# Designing a minibinder against a KTSC domain-containing protein

Our target was a KTSC domain-containing protein.

Target sequence: MQRLPVSSSNIASIGYDAQSETLEVEFLDGSVYQYFNVPSGTYEGLMAASSHGSYLNSHVKGTYQYQKL

Starting minibinder: SRERREKLRELRRLIREFKREAPKYKKVQKLLEKVLKYLEKGKPSKAKKYMQKLVKEAKKAKIPSRIWNMFTRIWRVMVKILRALIKAARARQ

A model of the two together, with the target as the first chain:
């Protein structure tokens, strides 16, 4: 999955696959998480947000099943 | 380390190529050099600060896709070096 760079104190890059509805987040500490069944509107909101980390915490974490890669 | 030095050489080469292929993006070029400087000095906090500024400026410049692909390759190498520096700093504490 291709990821795009983002300006964040904790996140290095974010990717999304619309067909599988999978959101992938690379953190600056080296960890990578995949979140499943994430609607495209949530991804679009995340990429447009003024703080990617705050949006992730508020709208993604705790809502979607995930795995750490 | 040897791996970090190899990645720094790759980063310098990619930045030179970017400057050659994208001469009009001067603000992005200056920020690339700032990040390189602090990665070479082993100063991950400063490098991260300039990486945040770099992404904001690169997005604002509305760079065409070919040049943007060159930028994303540079970004991946920068993240790898930064990650290694953060791990090394934690191991010294």
């Amino acid at each position: 999955m291709q990821r795009l760079p983002v300006s964040s104190s904790n996140i290095a890059s974010i990717g999304y696959d619309a067909q599988s509805e999978t959101l992938e987040v690379e953190f600056l500490d080296g960890s990578v998480y995949q979140y499943f069944n994430v609607p495209s509107g949530t991804y679009e909101g995340l990429m447009a947000a003024s703080s990617h980390g705050s949006y992730l915490n508020s709208h993604v974490k705790g809502t979607y099943q995930y795995q750490k890669l | 380390s040897r791996e970090r030095r190899e990645k720094l050489r790759e980063l310098r080469r990619l930045i030179r190529e970017f400057k050659r292929e994208a001469p009009k993006y001067k603000k992005v070029q200056k920020l690339l050099e700032k990040v390189l400087k602090y990665l070479e000095k082993g100063k991950p906090s400063k490098a991260k600060k300039y990486m945040q500024k770099l992404v904001k400026e690169a997005k604002k410049a509305k760079i065409p896709s070919r040049i943007w692909n060159m930028f994303t390759r540079i970004w991946r190498v920068m993240v790898k070096i930064l990650r290694a520096l953060i791990k090394a700093a934690r191991a010294r504490q």

All the structures and binding effects you will meet here were computed, and none was measured.

## Leucine 82 to glycine

We began in the binder's fourth helix, changing leucine 82 to glycine, and the variant ranked worse than the starting design. Leu82 had only grazed the target's Leu28, yet without it the binder could not be placed reliably. Glycine removes the side chain and tends to loosen helices, and either effect might have mattered.

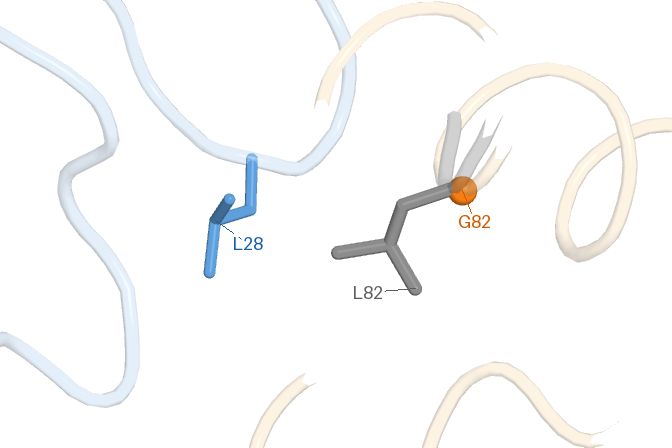
Leucine 82 to glycine near target Leu28, overlaid on the earlier pose, with the old side chain gray, the new residue orange and the target blue. In every panel, a dashed line is a polar contact in that particular model; the text counts only contacts that most of the models share.

## Valine 55 to leucine, arginine 83 to asparagine

Predicted affinity fell when valine 55 went to leucine and arginine 83 to asparagine. Val55, in helix 3, had rested against the target's Pro5, Val6 and Ser7, while Arg83, in helix 4, lay along its Asp29 and Gly30. The new pose was uncertain, and we could not separate the two effects.

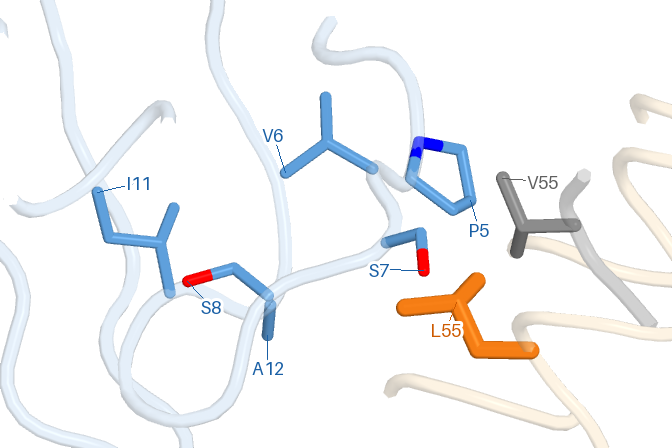
Valine 55 to leucine, with target Pro5, Val6, Ser7, Ser8, Ile11 and Ala12.

## Lysine 48 to arginine

Changing lysine 48 to arginine, in helix 3, gave a variant that ranked worse. The lysine had hydrogen-bonded to the backbone of target Ser9 and leaned on target Leu28. Arginine kept the charge but yielded no dependable pose, so perhaps its broad, flat tip suited this spot less well.

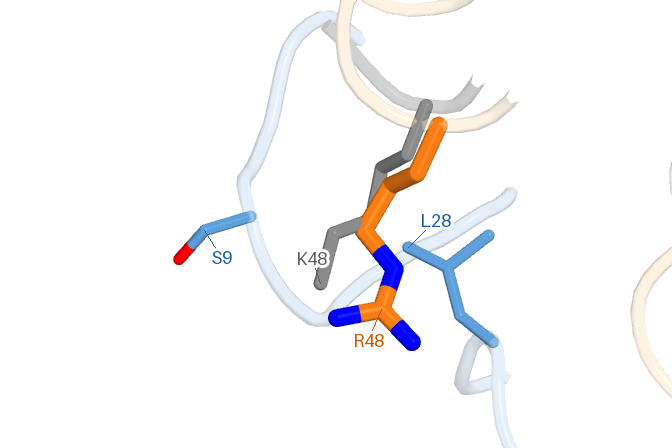
Lysine 48 to arginine beside target Ser9 and Leu28.

## Glutamine 52 to glutamate, phenylalanine 71 to tyrosine

The variant with glutamine 52 to glutamate and phenylalanine 71 to tyrosine was predicted to bind worse. Gln52, in helix 3, had touched target Ser8 and hydrogen-bonded through its backbone to target Ser7; Phe71, in helix 4, had brushed target Pro5. With the pose now in doubt, either the added charge or the added hydroxyl could have been responsible.

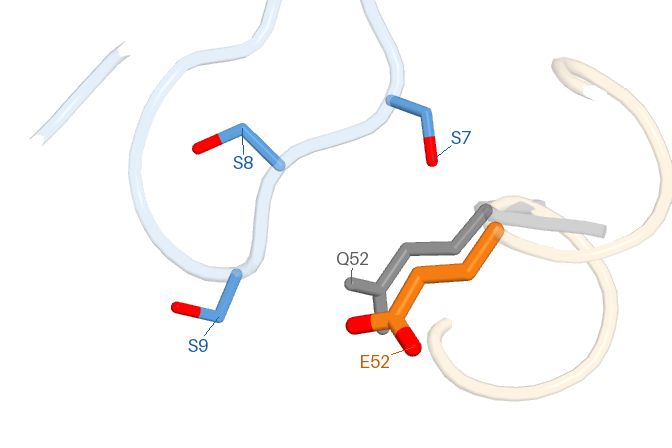
Glutamine 52 to glutamate, overlaid on the earlier pose, with target Ser7, Ser8 and Ser9.

## Phenylalanine 71 to lysine

Phenylalanine 71 to lysine, on its own, ranked worse. The ring's contact with target Pro5 had been marginal, so why did the pose become unreliable? Possibly the ring helped hold the binder's own helices together, a job for which a charged side chain is poorly suited.

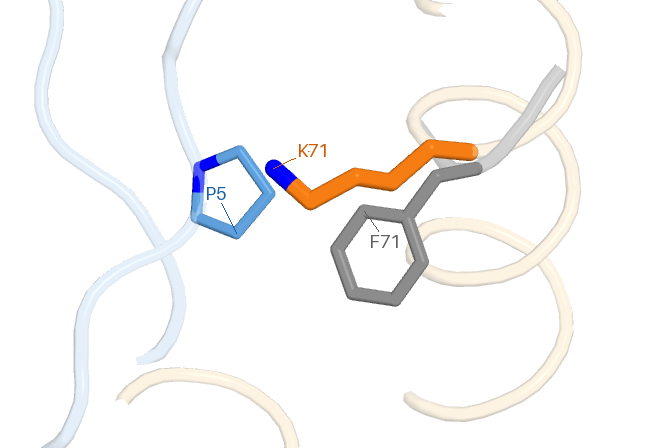
Phenylalanine 71 to lysine near target Pro5, overlaid on the earlier pose.

## Threonine 72 to leucine, alanine 84 to isoleucine

With threonine 72 to leucine and alanine 84 to isoleucine, both in helix 4, predicted affinity rose. Leu72 met target Pro5 as the threonine had, and position 84 had no consistent target contact before or after. Elsewhere, the binder's Leu82 settled against target Leu28. Leucine plausibly suited the nonpolar proline ring, but neither substitution was tested alone. Both went forward in the current lead.

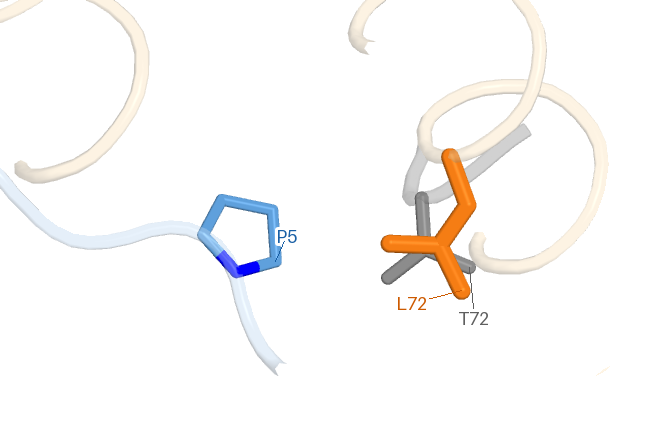
Threonine 72 to leucine beside target Pro5.

## Valine 79 to isoleucine

Valine 79 to isoleucine, in helix 4, left predicted affinity about unchanged. Both side chains sat against Ala12, on a target strand. The binder's Lys48 gained contact with target Ser9, while its Trp75 lost a hydrogen bond to the Ala12 backbone. Those shifts may have cancelled, and the current lead kept valine.

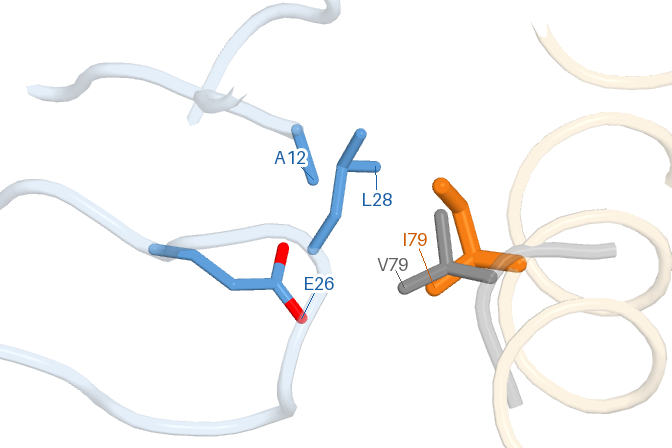
Valine 79 to isoleucine, with target Ala12, Glu26 and Leu28.

## Lysine 59 to isoleucine, arginine 90 to tyrosine

Pairing lysine 59 to isoleucine with arginine 90 to tyrosine gave a variant that ranked far worse. Lys59, in helix 3, had donated a hydrogen bond to the backbone of target Pro5, which isoleucine's side chain cannot do. Arg90, in helix 4, had been just within reach of the target's acidic Asp29. No convincing pose emerged, and either loss could have contributed.

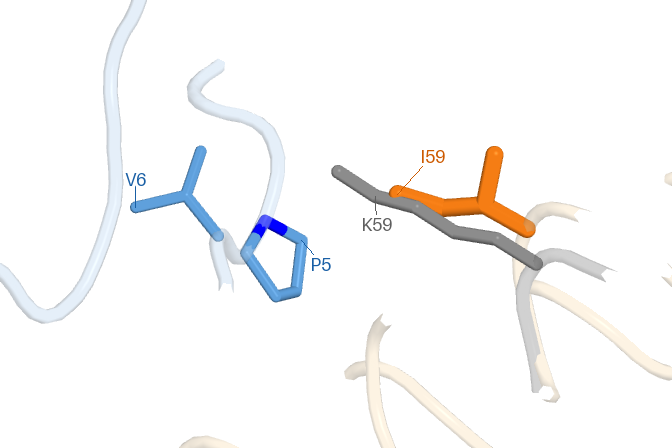
Lysine 59 to isoleucine beside target Pro5 and Val6.

## Leucine 82 to phenylalanine

The variant carrying leucine 82 to phenylalanine was predicted to bind better. Like the leucine, the ring lay against target Leu28, and the binder's Lys48 picked up contact with target Ser9. Think back to glycine here: together, the results suggested that this site rewarded a large hydrophobic surface. Phe82 joined Leu72 and Ile84 in the current lead.

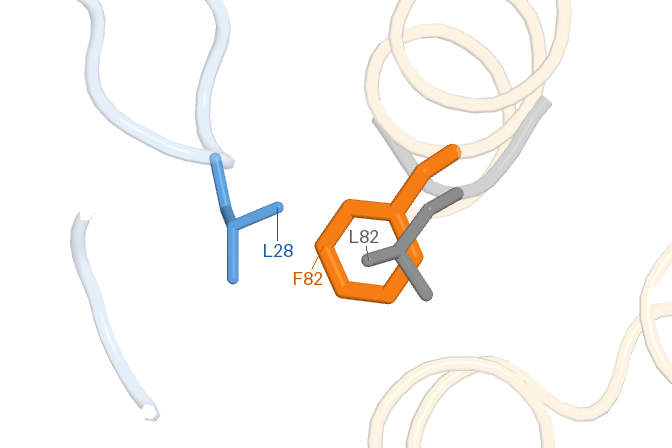
Leucine 82 to phenylalanine beside target Leu28.

## Arginine 83 to alanine

Arginine 83 to alanine ranked far worse than the current lead. The long arginine had stretched along target Asp29 and Gly30, bringing positive charge near the aspartate. Alanine offered neither reach nor charge, which may explain why, in this background, the binder had no well-defined placement.

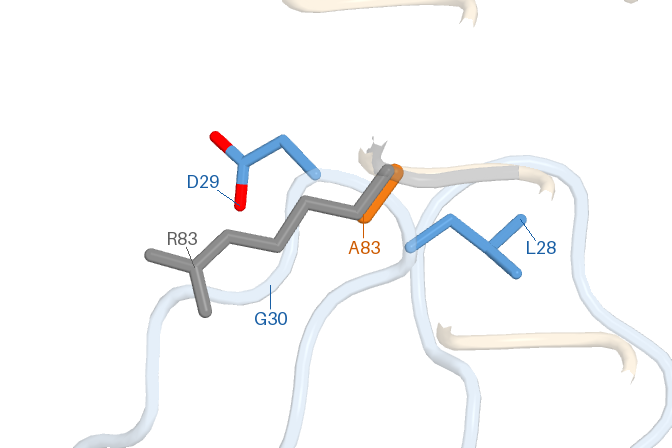
Arginine 83 to alanine, overlaid on the earlier pose, with target Leu28, Asp29 and Gly30.

## Lysine 59 to methionine, valine 79 to threonine

Predicted affinity fell steeply with lysine 59 to methionine and valine 79 to threonine. Methionine lacked the amine that had bonded to the backbone of target Pro5, and threonine brought a hydroxyl to what had been a nonpolar contact with target Ala12. Either might have caused the uncertain pose that followed.

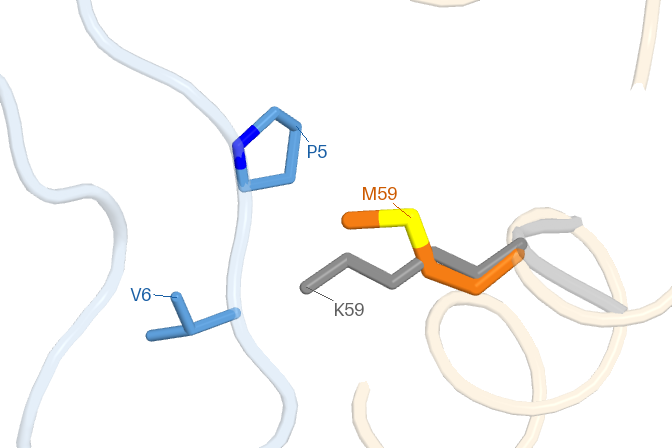
Lysine 59 to methionine, overlaid on the earlier pose, with target Pro5 and Val6.

## Methionine 51 to glutamine

When methionine 51 went to glutamine, in helix 3, the variant ranked far worse and its pose could not be trusted. Met51 had only skimmed target Leu28, so its contacts hardly explained the size of the effect. A polar amide may have disturbed hydrophobic packing that supported the interface.

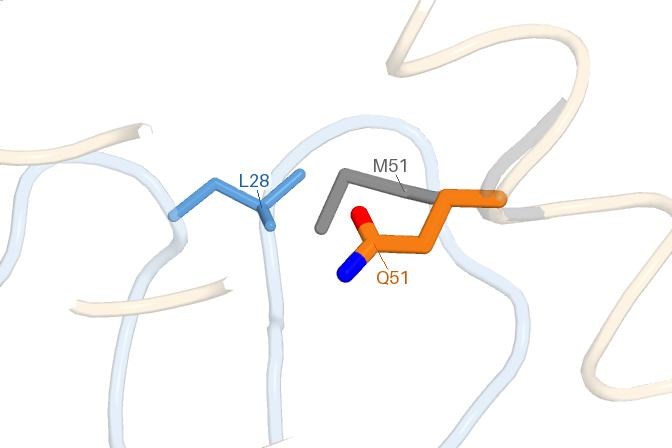
Methionine 51 to glutamine near target Leu28, overlaid on the earlier pose.

## Lysine 48 to tyrosine, leucine 72 to isoleucine

Lysine 48 to tyrosine, together with leucine 72 to isoleucine, was predicted to bind far worse. Lys48 had touched target Ser9 and Leu28 and bonded to the Ser9 backbone, while Leu72 had met target Pro5. A rigid ring replaced a flexible amine, and a branch moved closer to the helix backbone. Either could have spoiled the fit, and no reliable pose remained.

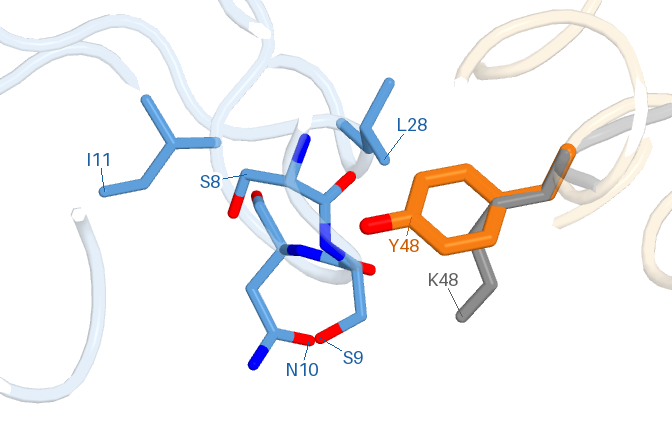
Lysine 48 to tyrosine, overlaid on the earlier pose, with target Ser8, Ser9, Asn10, Ile11 and Leu28.

## Tryptophan 75 to phenylalanine, phenylalanine 82 to valine

With tryptophan 75 to phenylalanine and phenylalanine 82 to valine, predicted affinity fell sharply. Trp75, in helix 4, had spanned target Pro5 and Ala12 and hydrogen-bonded to the Ala12 backbone. Phenylalanine lacks its ring NH, and valine offered target Leu28 much less surface than Phe82 had. The pose became doubtful, though we could not divide the blame.

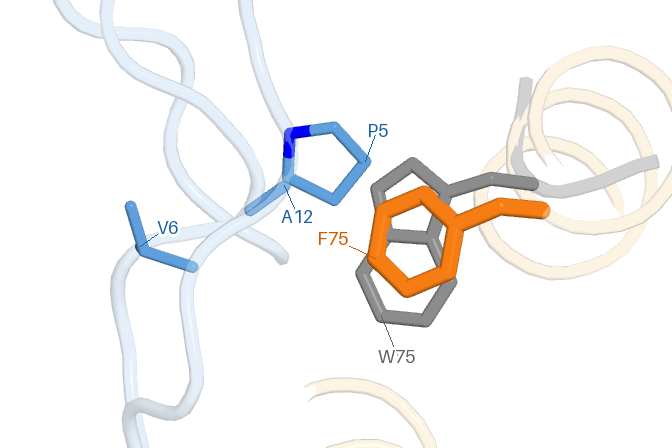
Tryptophan 75 to phenylalanine, with target Pro5, Val6 and Ala12.

## Lysine 59 to alanine, valine 79 to isoleucine

Lysine 59 to alanine, combined with valine 79 to isoleucine, ranked worse. Ala59 made no lasting target contact, Ile79 only brushed target Ala12 and Leu28, and the binder's Trp75 lost its bond to the Ala12 backbone. In exchange, the binder's Arg76 formed a salt bridge with target Glu26, and its Arg83 bonded to the backbones of target Phe27 and Leu28.

Notice that these new polar contacts were not enough. Since Ile79 had been neutral in an earlier background, losing Lys59's bond to target Pro5 seemed the likelier cause.

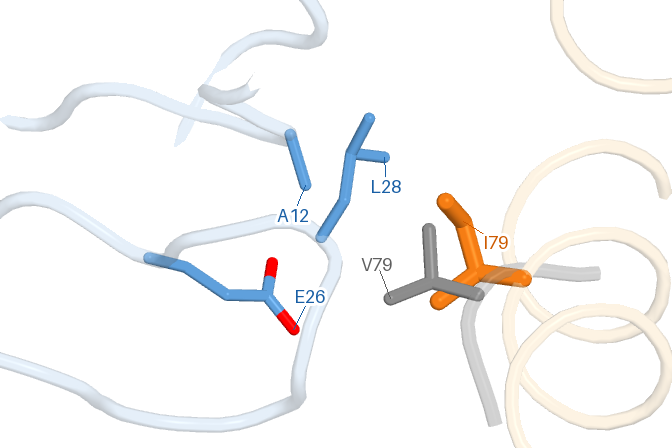
Valine 79 to isoleucine, with target Ala12, Glu26 and Leu28.

## Valine 55 to alanine

Valine 55 to alanine was predicted to bind far worse, and the pose was left unresolved. Val55 had nestled against Pro5, Val6 and Ser7 in a target loop, and trimming it probably left a gap. The earlier leucine variant also ranked worse, though it carried another substitution, so the case against a larger residue was weaker.

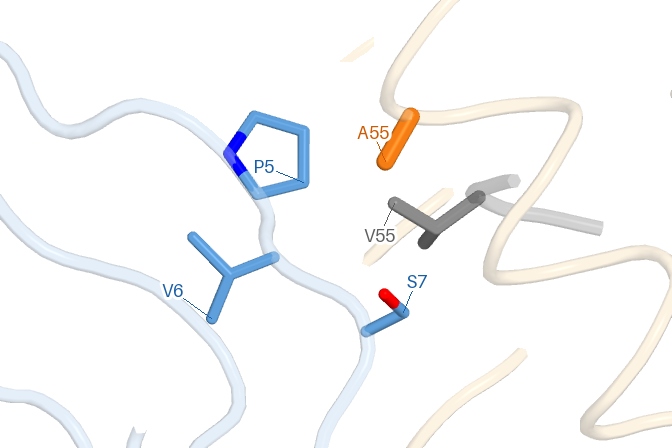
Valine 55 to alanine, with target Pro5, Val6 and Ser7.

## Isoleucine 63 to leucine, arginine 83 to alanine

Isoleucine 63 to leucine, with arginine 83 to alanine, ranked far better and became the current lead. Position 63, in a binder loop, had no steady hold on the target either way. Ala83 still touched target Asp29 but no longer Gly30, and the binder's Trp68 came to rest on target Pro5.

Remember that Ala83 alone had ranked far worse on the same lead. Leu63 therefore made the difference, perhaps by reshaping the loop and repositioning Trp68. It was never tried alone, so we could not say whether Ala83 helped or was merely tolerated.

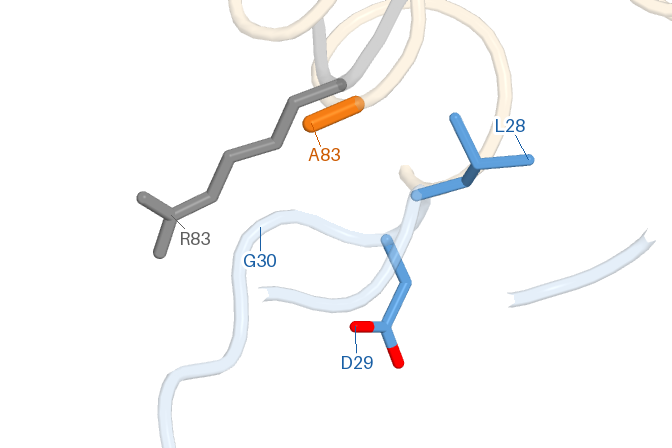
Arginine 83 to alanine, with target Leu28, Asp29 and Gly30.

## The resulting design

That variant was the best overall. It carried Leu63, Leu72, Phe82, Ala83 and Ile84, had a confidently predicted interface, and ranked far better than the start.

Final sequence: SRERREKLRELRRLIREFKREAPKYKKVQKLLEKVLKYLEKGKPSKAKKYMQKLVKEAKKAKLPSRIWNMFLRIWRVMVKIFAILIKAARARQ

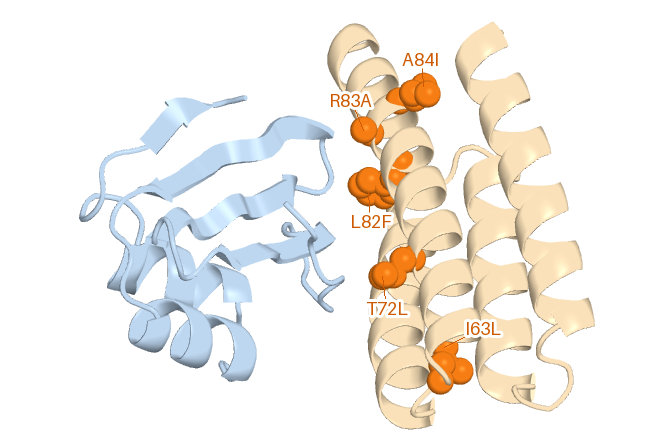
The final complex, with the target pale blue, the binder pale orange and side chains that differ from the start as orange spheres.

## What this target wants from a binder

The predictions favored hydrophobic cover for the target's Pro5, supplied by the binder's Val55, Trp68, Leu72 and Trp75. They also favored a compact nonpolar side chain at binder position 79, facing target Ala12, and an aromatic one at 82, facing target Leu28.

Around that packing, they favored keeping hydrogen bonds to the target's backbone: Lys48 to Ser9, Gln52 to Ser8, Lys59 to Pro5 and Trp75 to Ala12. In the final model, the binder's Lys56 also lay against target Ser7, and its Arg90 formed a salt bridge with target Asp29.

What should you avoid? The predictions argued against shrinking binder positions 55 or 82, replacing Lys48 even with arginine, and making Met51 or Phe71 polar. Every variant lacking Lys59 also ranked worse, though each carried a second substitution. Finally, they favored alanine at 83 only alongside leucine at 63, so judge an interface residue together with the scaffold behind it.